An exposed β-strand lying beside a helix poses a mixed chemical problem. The strand offers backbone hydrogen bonds and the helix offers nonpolar side chains, but charged residues border both, so a binder must cover an oily surface without stranding charges away from water. Here that surface belongs to the circadian clock protein KaiB, and its partner is a 63-residue minibinder. All structures and binding outcomes below come from computation, not measurement.

Target sequence: MDEGDETVQSGTEPGENSYILRLYVAGQTRKSLAAFANLKKICEEHLQGRYKIEVVDLLEKPQLAKGDQILAIPTLVRQLPPPLKKIIGDLSNTEKVLVGLDLRPANQND

Starting binder: GPPEKFDNYDEAVRFINSLRITPALRSMLLEFAEDARDDGKLVFFEKRGNAVRIRAEPDPNAQ

Here is the predicted structure of the unmutated complex.
């Protein structure tokens, strides 16, 4: 009797494939708030366990906009993996964000 | 510094309020912590230079 003991521990450790996604905002504009809300939703729905979000408020250090080549607010940047990819706006189009930043959906165990 | 893990909402709120950050960033972090609490998730925060890194993960002890 050896039923049910074929369990191989599933899968890849999520942390090793984590995306580093940095969101640049400047205060609490409608677009910045929407971008943050949409980013959270995208990460939880498609990247669960495989993301880290970094938030930068350019009102604290405006000089970062020039150094990081941020041309508009809000902007989302995939810092890792290389190369850098950016998308501007409120992130309301999920497919545009996933495709534009080459974000591969998580292997979720439904 | 190393990531700070929080499974207690009040401790996460205290940590967030101790950071020297703008009100806008603080509000976003507090919202993230509140959403994680409502979903029964652990939150992680890490101050990294001019950014705050955040994530949430399932709490293995939550149902």
């Amino acid at each position: 009797m050896d039923e049910g003991d074929e369990t191989v521990q599933s899968g890849t450790e999520p942390g090793e494939n984590s995306y580093i996604l940095r969101l640049y905002v400047a205060g609490q504009t409608r677009k910045s708030l929407a971008a943050f809300a949409n980013l959270k939703k995208i990460c939880e729905e498609h990247l669960q366990g495989r993301y880290k979000i970094e938030v930068v408020d350019l009102l604290e250090k405006p000089q970062l906009a020039k150094g990081d080549q941020i041309l508009a607010i809000p902007t989302l940047v995939r810092q890792l993996p290389p190369p850098l990819k950016k998308i501007i706006g409120d992130l309301s189009n999920t497919e545009k964000v996933l495709v534009g930043l080459d974000l591969r959906p998580a292997n979720q165990n439904d | 510094g190393p990531p700070e893990k929080f499974d207690n909402y009040d401790e996460a709120v205290r940590f967030i309020n101790s950071l020297r950050i703008t009100p806008a960033l603080r509000s976003m972090l507090l919202e993230f912590a509140e959403d994680a609490r409502d979903d029964g998730k652990l939150v992680f925060f890490e101050k990294r230079g001019n950014a705050v890194r955040i994530r949430a993960e399932p709490d293995p002890n939550a149902q």

Target residues are always marked as such, and all others belong to the binder. At the start, V52 and I54 in the binder's third strand pair through their backbones with target V55 and I53. From its second helix, L25 touches target V55, M28 lies against target V25, S32, L33 and F36, and F32 meets target F36 and K40. E31 and D35 form salt bridges with target K40. Each trial edits the best design so far, called the reference, and is compared with it.

Trial 1 gives the binder P23F+M28V+R53Y, and it is predicted to underperform the reference by a wide margin. No reliable bound arrangement emerges. The edits replace a helix proline near target Q28, shorten the well-packed M28 and remove the charge that pairs strand residue R53 with target E54. Any of these could be responsible.

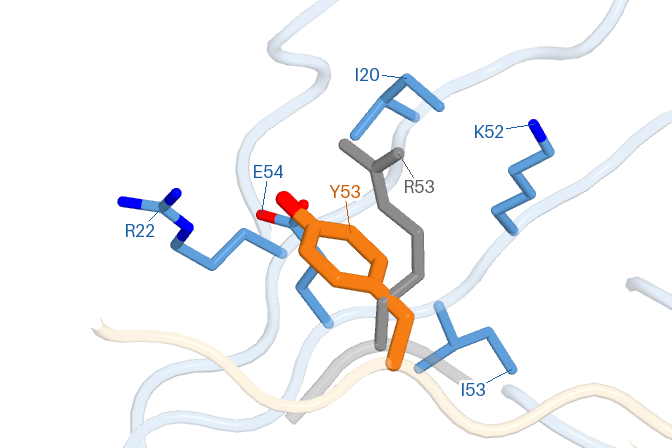
R53Y is laid onto the earlier design's pose near target K52 and E54, with the old side chain gray, the new one orange and target residues blue. Throughout, dashed lines are the polar contacts of just the one model drawn; some don't hold up in repeat predictions, and the text doesn't count them.

In trial 2, L25M+R48P+R53V is a far weaker predicted binder, again without a dependable pose. Loop residue R48 and strand residue R53 both form salt bridges with target E54 in the reference. Removing both charges may be costly, but the proline's backbone restriction and the altered side chain facing target V55 cannot be excluded.

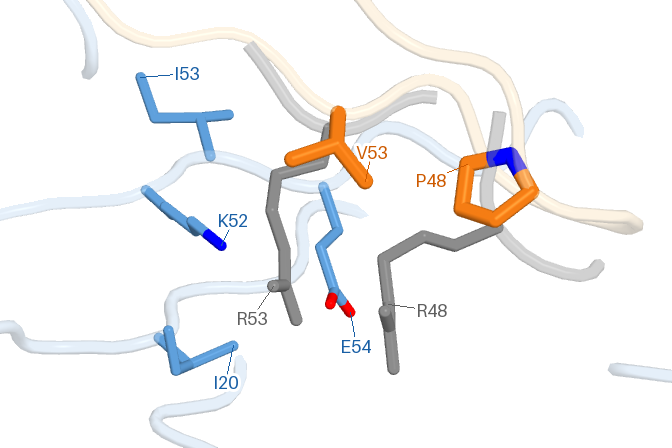
R53V and R48P are shown with target I20, K52, I53 and E54.

In trial 3, the L25N variant's predicted affinity sinks far below the reference. The helix leucine rests against target V55, whereas the asparagine variant cannot be placed with confidence. Asparagine is similar in size but polar, which suggests that this spot needs a nonpolar side chain.

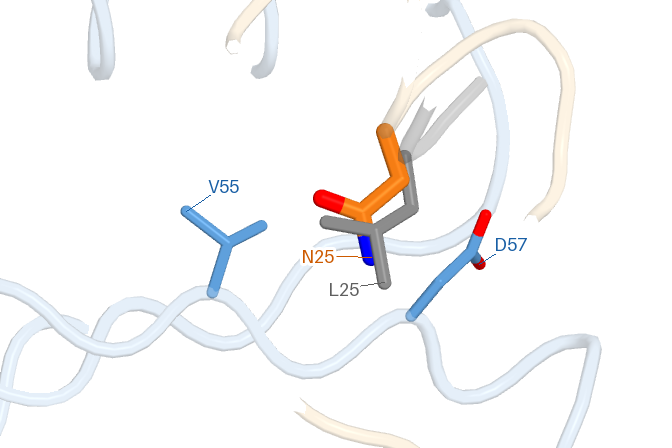
L25N is shown with target V55 and D57.

For trial 4, N50T, the computed outcome is positive for binding. The loop asparagine hydrogen-bonds to target K61 and touches target K61 and L64. Threonine gives up that bond and sits against target E60 and L64. Its compact, branched side chain may fit the loop better, so a lost hydrogen bond need not be a net loss. N50T is carried forward.

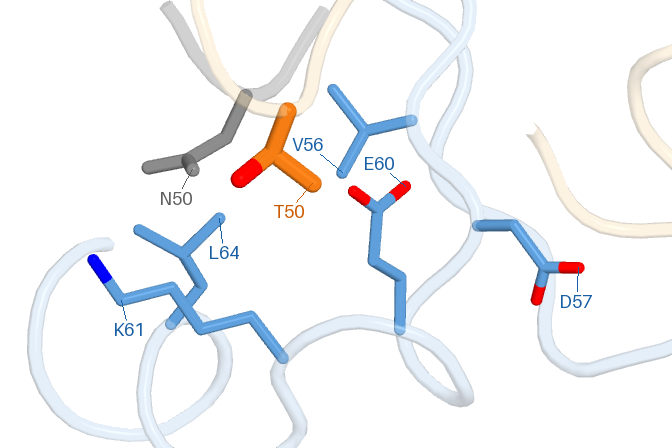
N50T is shown with target E60, K61 and L64.

Trial 5, R55W, brings a predicted loss in affinity. Tryptophan removes a positive charge from the strand beside target K52 and extends the packing to target Y51. Elsewhere, however, R48 loses its salt bridge to target E54, E31 its packing against target K40, and T50 its contact with target E60. These losses may outweigh the local gain, and R55 stays.

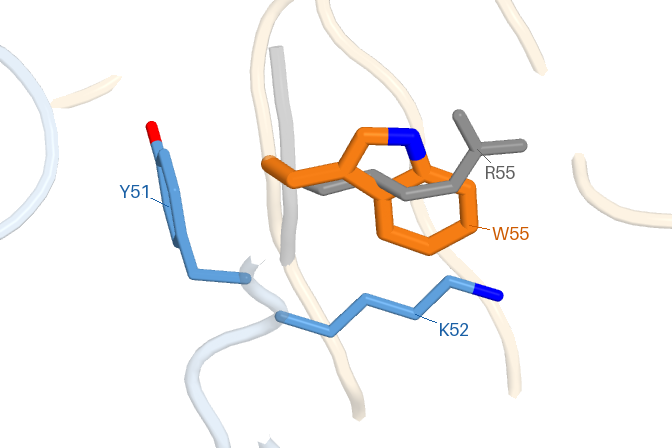
R55W is shown with target Y51 and K52.

In trial 6, R53I sharply lowers modelled affinity. Isoleucine still lies against target K52 and E54, but it cannot replace the arginine's salt bridge, and the bridge from R48 disappears too. Target E54 thus loses both charged partners, a plausible reason for the drop.

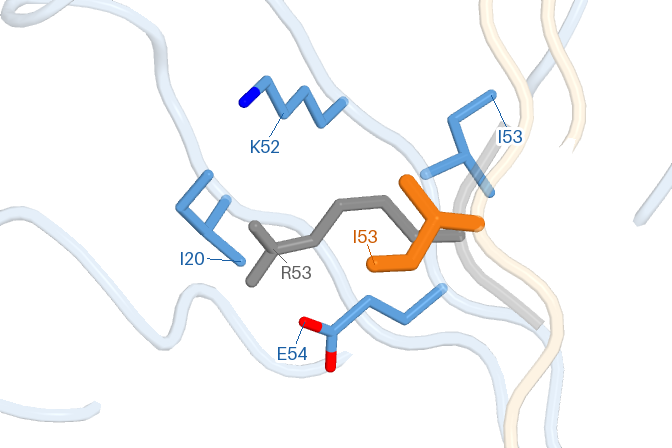
R53I is shown with target I20, K52, I53 and E54.

The binder in trial 7 carries R53I+I54V+R55W and underperforms the reference in predicted binding. Along the strand, W55 reaches target Y51, while V54 keeps its backbone bond to target I53 but no longer reaches target F36. Both salt bridges to target E54 are again missing. New contacts, including F32 with target Y51, apparently do not compensate.

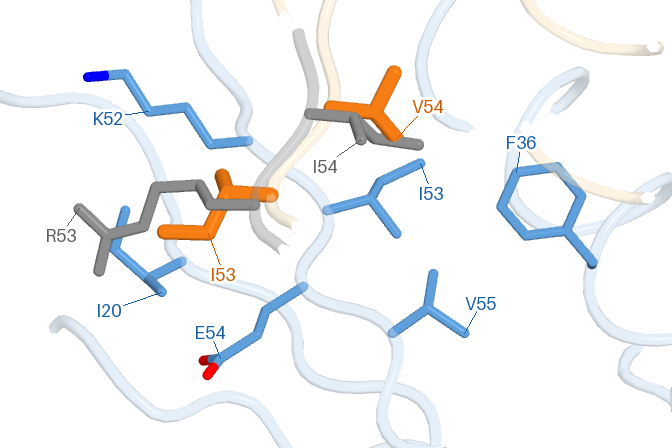
R53I and I54V are shown with target F36, K52, I53 and E54.

In trial 8, A56M is a stronger predicted binder. The strand alanine only grazes target Y51, while methionine extends to lie against target E44. A long, flexible side chain probably covers surface that a methyl group cannot reach. The reference now carries N50T+A56M.

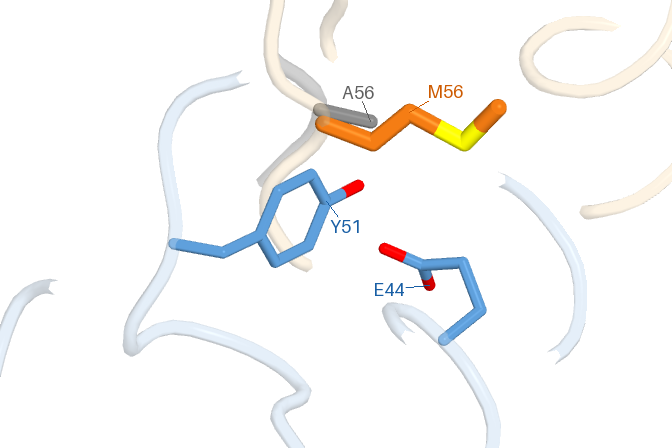
A56M is shown with target E44 and Y51.

In trial 9, the predicted affinity of A51G+R53I+R55W rises above the reference. I53 lies against target K52 and E54, and W55 against target K52. Target E54 loses its salt bridges once more, but now gains hydrogen bonds from T50 and from the backbone of loop residue G51, where alanine made only glancing contact.

These replacement partners may explain why two edits that were each unfavorable alone are now acceptable. Glycine cannot take sole credit, since it is not tested alone and the background now also includes M56. All three edits join the reference.

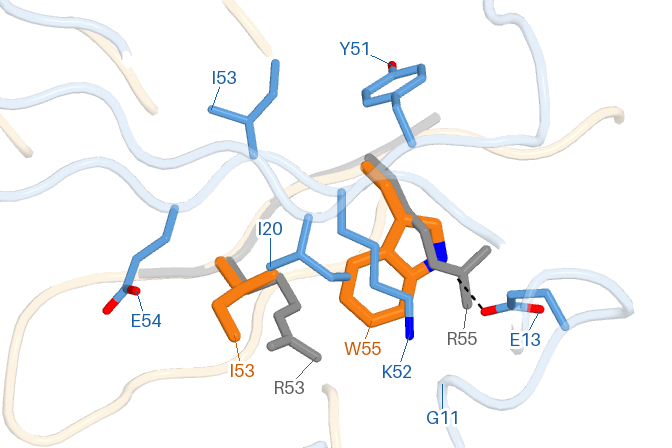
R53I and R55W are shown with target Y51, K52, I53 and E54.

For trial 10, I53L, the computed outcome is about flat. Leucine covers target K52 and E54 just as isoleucine does, so the position of the branch seems to matter little at this strand site. The reference keeps I53.

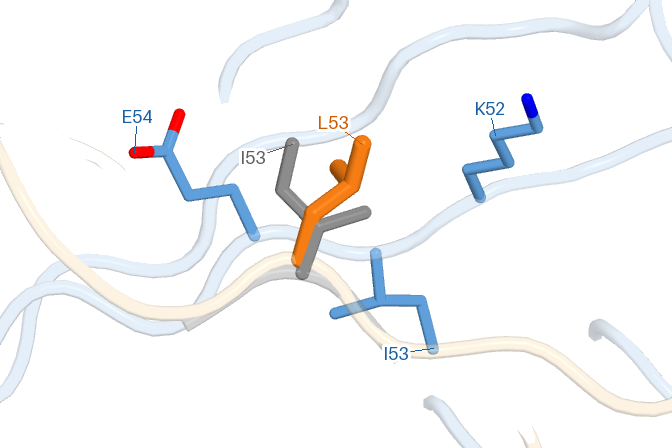
I53L is shown with target K52, I53 and E54.

Trial 11, P23H, gives essentially no change in predicted affinity. The helix proline scarcely meets target Q28, whereas histidine hydrogen-bonds to it. Such a bond may do little more than replace bonds to water. P23 stays.

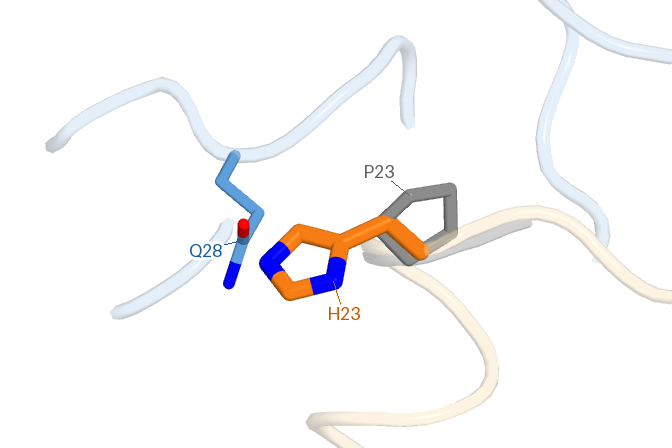
P23H is shown with target Q28.

In trial 12, F32Y+V52D+E57Y greatly lowers modelled affinity and leaves no trustworthy pose. A hydroxyl is added where F32 meets target F36 and K40, and aspartate, a poor strand former, replaces the valine paired with target V55. Either could disturb the interface. Strand residue E57 has no steady target contact, but its edit cannot be cleared separately.

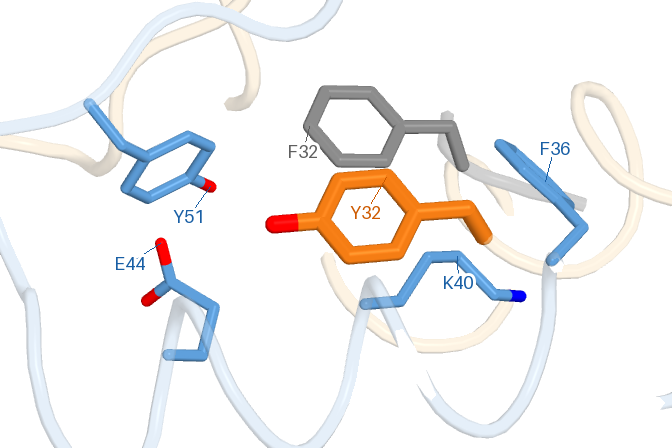
F32Y is laid onto the earlier design's pose near target F36, K40, E44 and Y51.

With E31Y+M56F+E57K, the binder in trial 13 falls far short of the reference in predicted binding. Helix position 31 loses its salt bridge to target K40 and only brushes target L33. On the strand, F56 trades target E44 for target F36, K40 and Y51, and K57 hydrogen-bonds to target T12. The whole binder shifts, parting L25 from target V55 and A24 from target Q28. The new contacts seem to come at the expense of established ones.

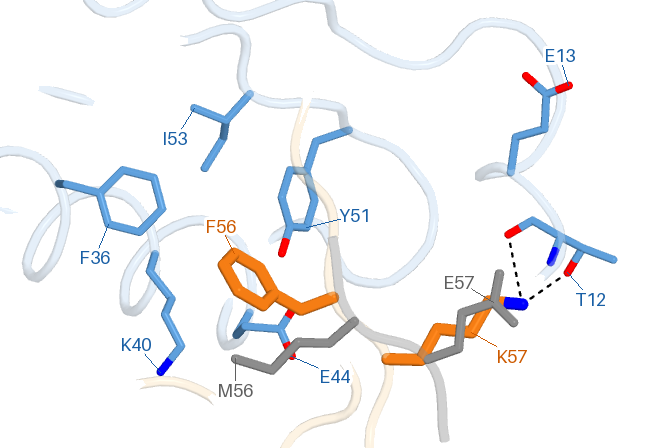
M56F and E57K are shown with target T12, F36, K40, E44 and Y51.

In trial 14, W55V is expected to be a far weaker binder. Valine still touches target K52, but its strand neighbors lose packing, I53 against target K52 and I54 against target I53, although F32 and D35 gain some. In this background the large ring may help seat the adjoining strand, and W55 is retained.

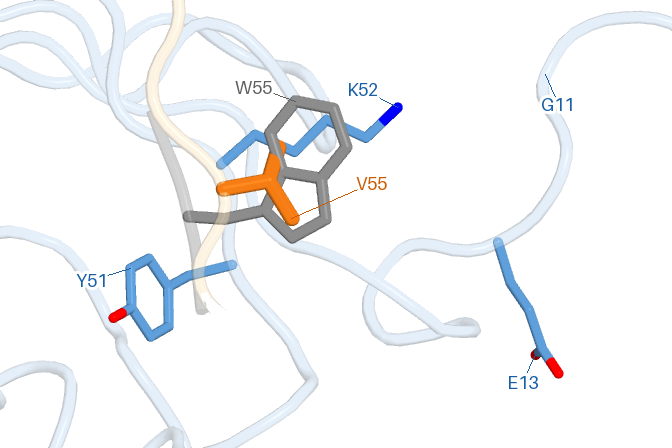
W55V is shown with target G11, E13, Y51 and K52.

In trial 15, the predicted affinity of E31A+G51A+I54V sinks below the reference. A31 cannot form the helix's salt bridge to target K40. In the loop, A51 touches target E54, but the hydrogen bonds to it from positions 50 and 51 vanish. V54 again falls short of target F36. Each loss is plausible as a cause, and their shares cannot be separated.

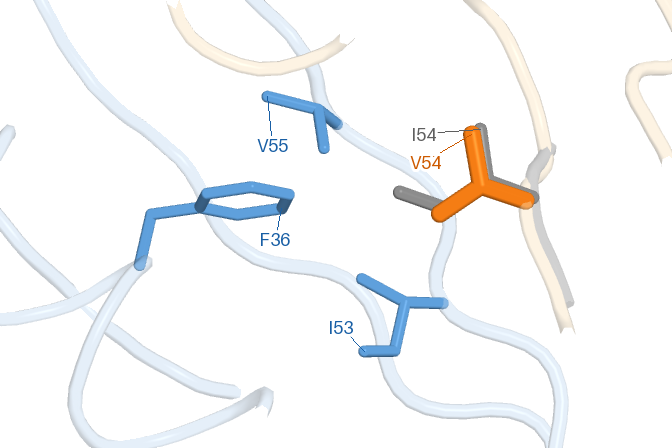
I54V is shown with target F36, I53 and V55.

For trial 16, S27L, the computed result is roughly level with the reference. The helix serine hardly reaches target Q28, while leucine settles against target L33. The contacts do not explain why this added nonpolar packing brings no gain. S27 stays.

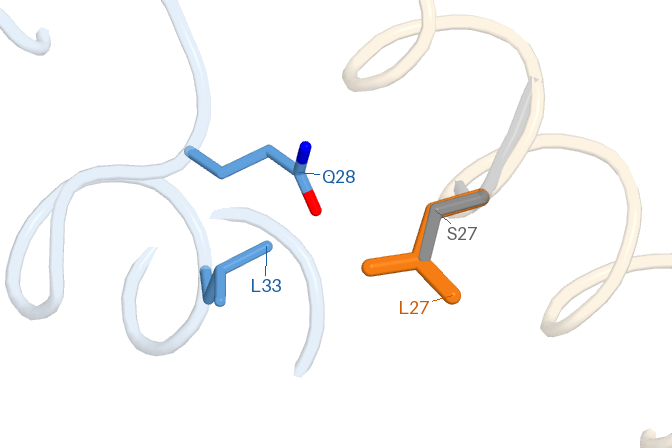
S27L is shown with target Q28 and L33.

Trial 17, I53H, yields a loss in predicted affinity. Histidine keeps the contacts with target K52 and E54 and adds target I20, and new polar links appear, including a salt bridge from E46 to target K52. However, V52 loses its backbone hydrogen bond to target V55, and T50 leaves target L64. Weakened strand pairing may outweigh the additions.

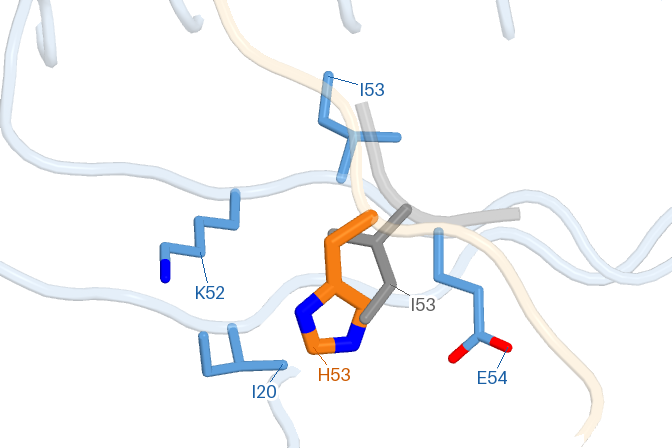
I53H is shown with target I20, K52, I53 and E54.

In trial 18, T22H+L25V+F32I steeply lowers modelled affinity. Loop residue H22 keeps the hydrogen bond to target D57 but loses contact with target E60. On the helix, V25 touches target V55 and D57, and I32 still meets target F36 and K40. Such modest contact changes do not explain so large a drop. Smaller, β-branched residues may fill the space poorly or destabilize the helix.

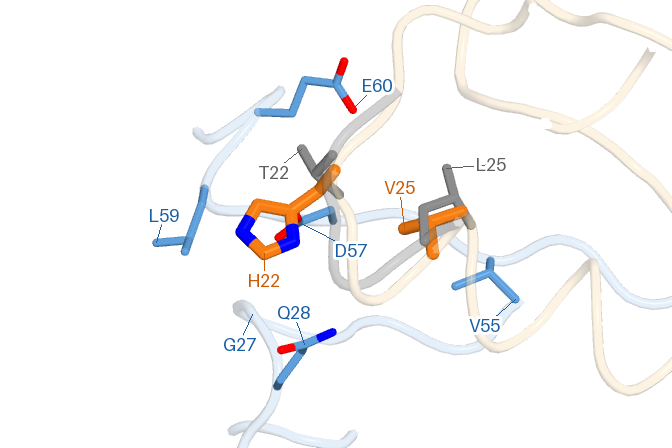
T22H and L25V are shown with target V55, D57 and E60.

The best design overall is that of trial 9, which carries N50T+A51G+R53I+R55W+A56M relative to the start. It is predicted to bind far better than the starting binder, and its interface is modelled with confidence.

Final binder: GPPEKFDNYDEAVRFINSLRITPALRSMLLEFAEDARDDGKLVFFEKRGTGVIIWMEPDPNAQ

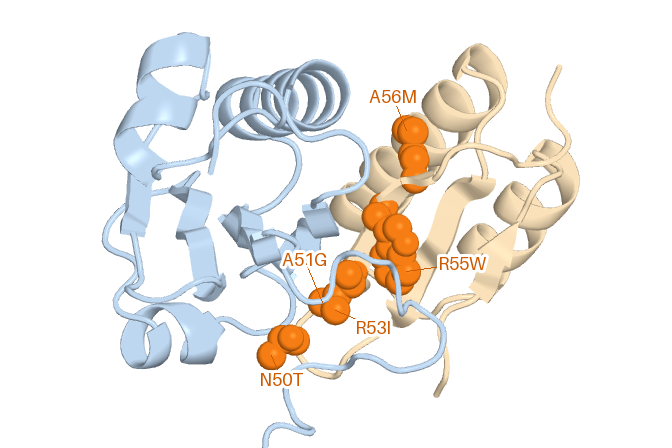
The whole final complex is shown with the target pale blue, the binder pale orange and side chains that differ from the start as orange spheres.

Against KaiB, the predictions favor a paired strand backed by a nonpolar helix face. V52 and I54 hold the backbone bonds to target V55 and I53, with I54 long enough to reach target F36. L25, M28 and F32 cover the patch around target V55 and F36, though only L25 is tested alone. Around them, E31 and D35 pair with target K40, K41 pairs with target E44, and T22 hydrogen-bonds to target D57.

The predictions also favor threonine at 50 and methionine at 56. Target E54 appears to need polar partners, either arginines at 48 and 53 or hydrogen bonds from T50 and G51. With the latter arrangement, isoleucine or leucine suits position 53, and tryptophan suits 55 far better than valine. The changes to avoid are a polar residue at 25, removal of the partners of target E54 without replacement, and extra contacts that come with a shifted helix or loosened strand pairing.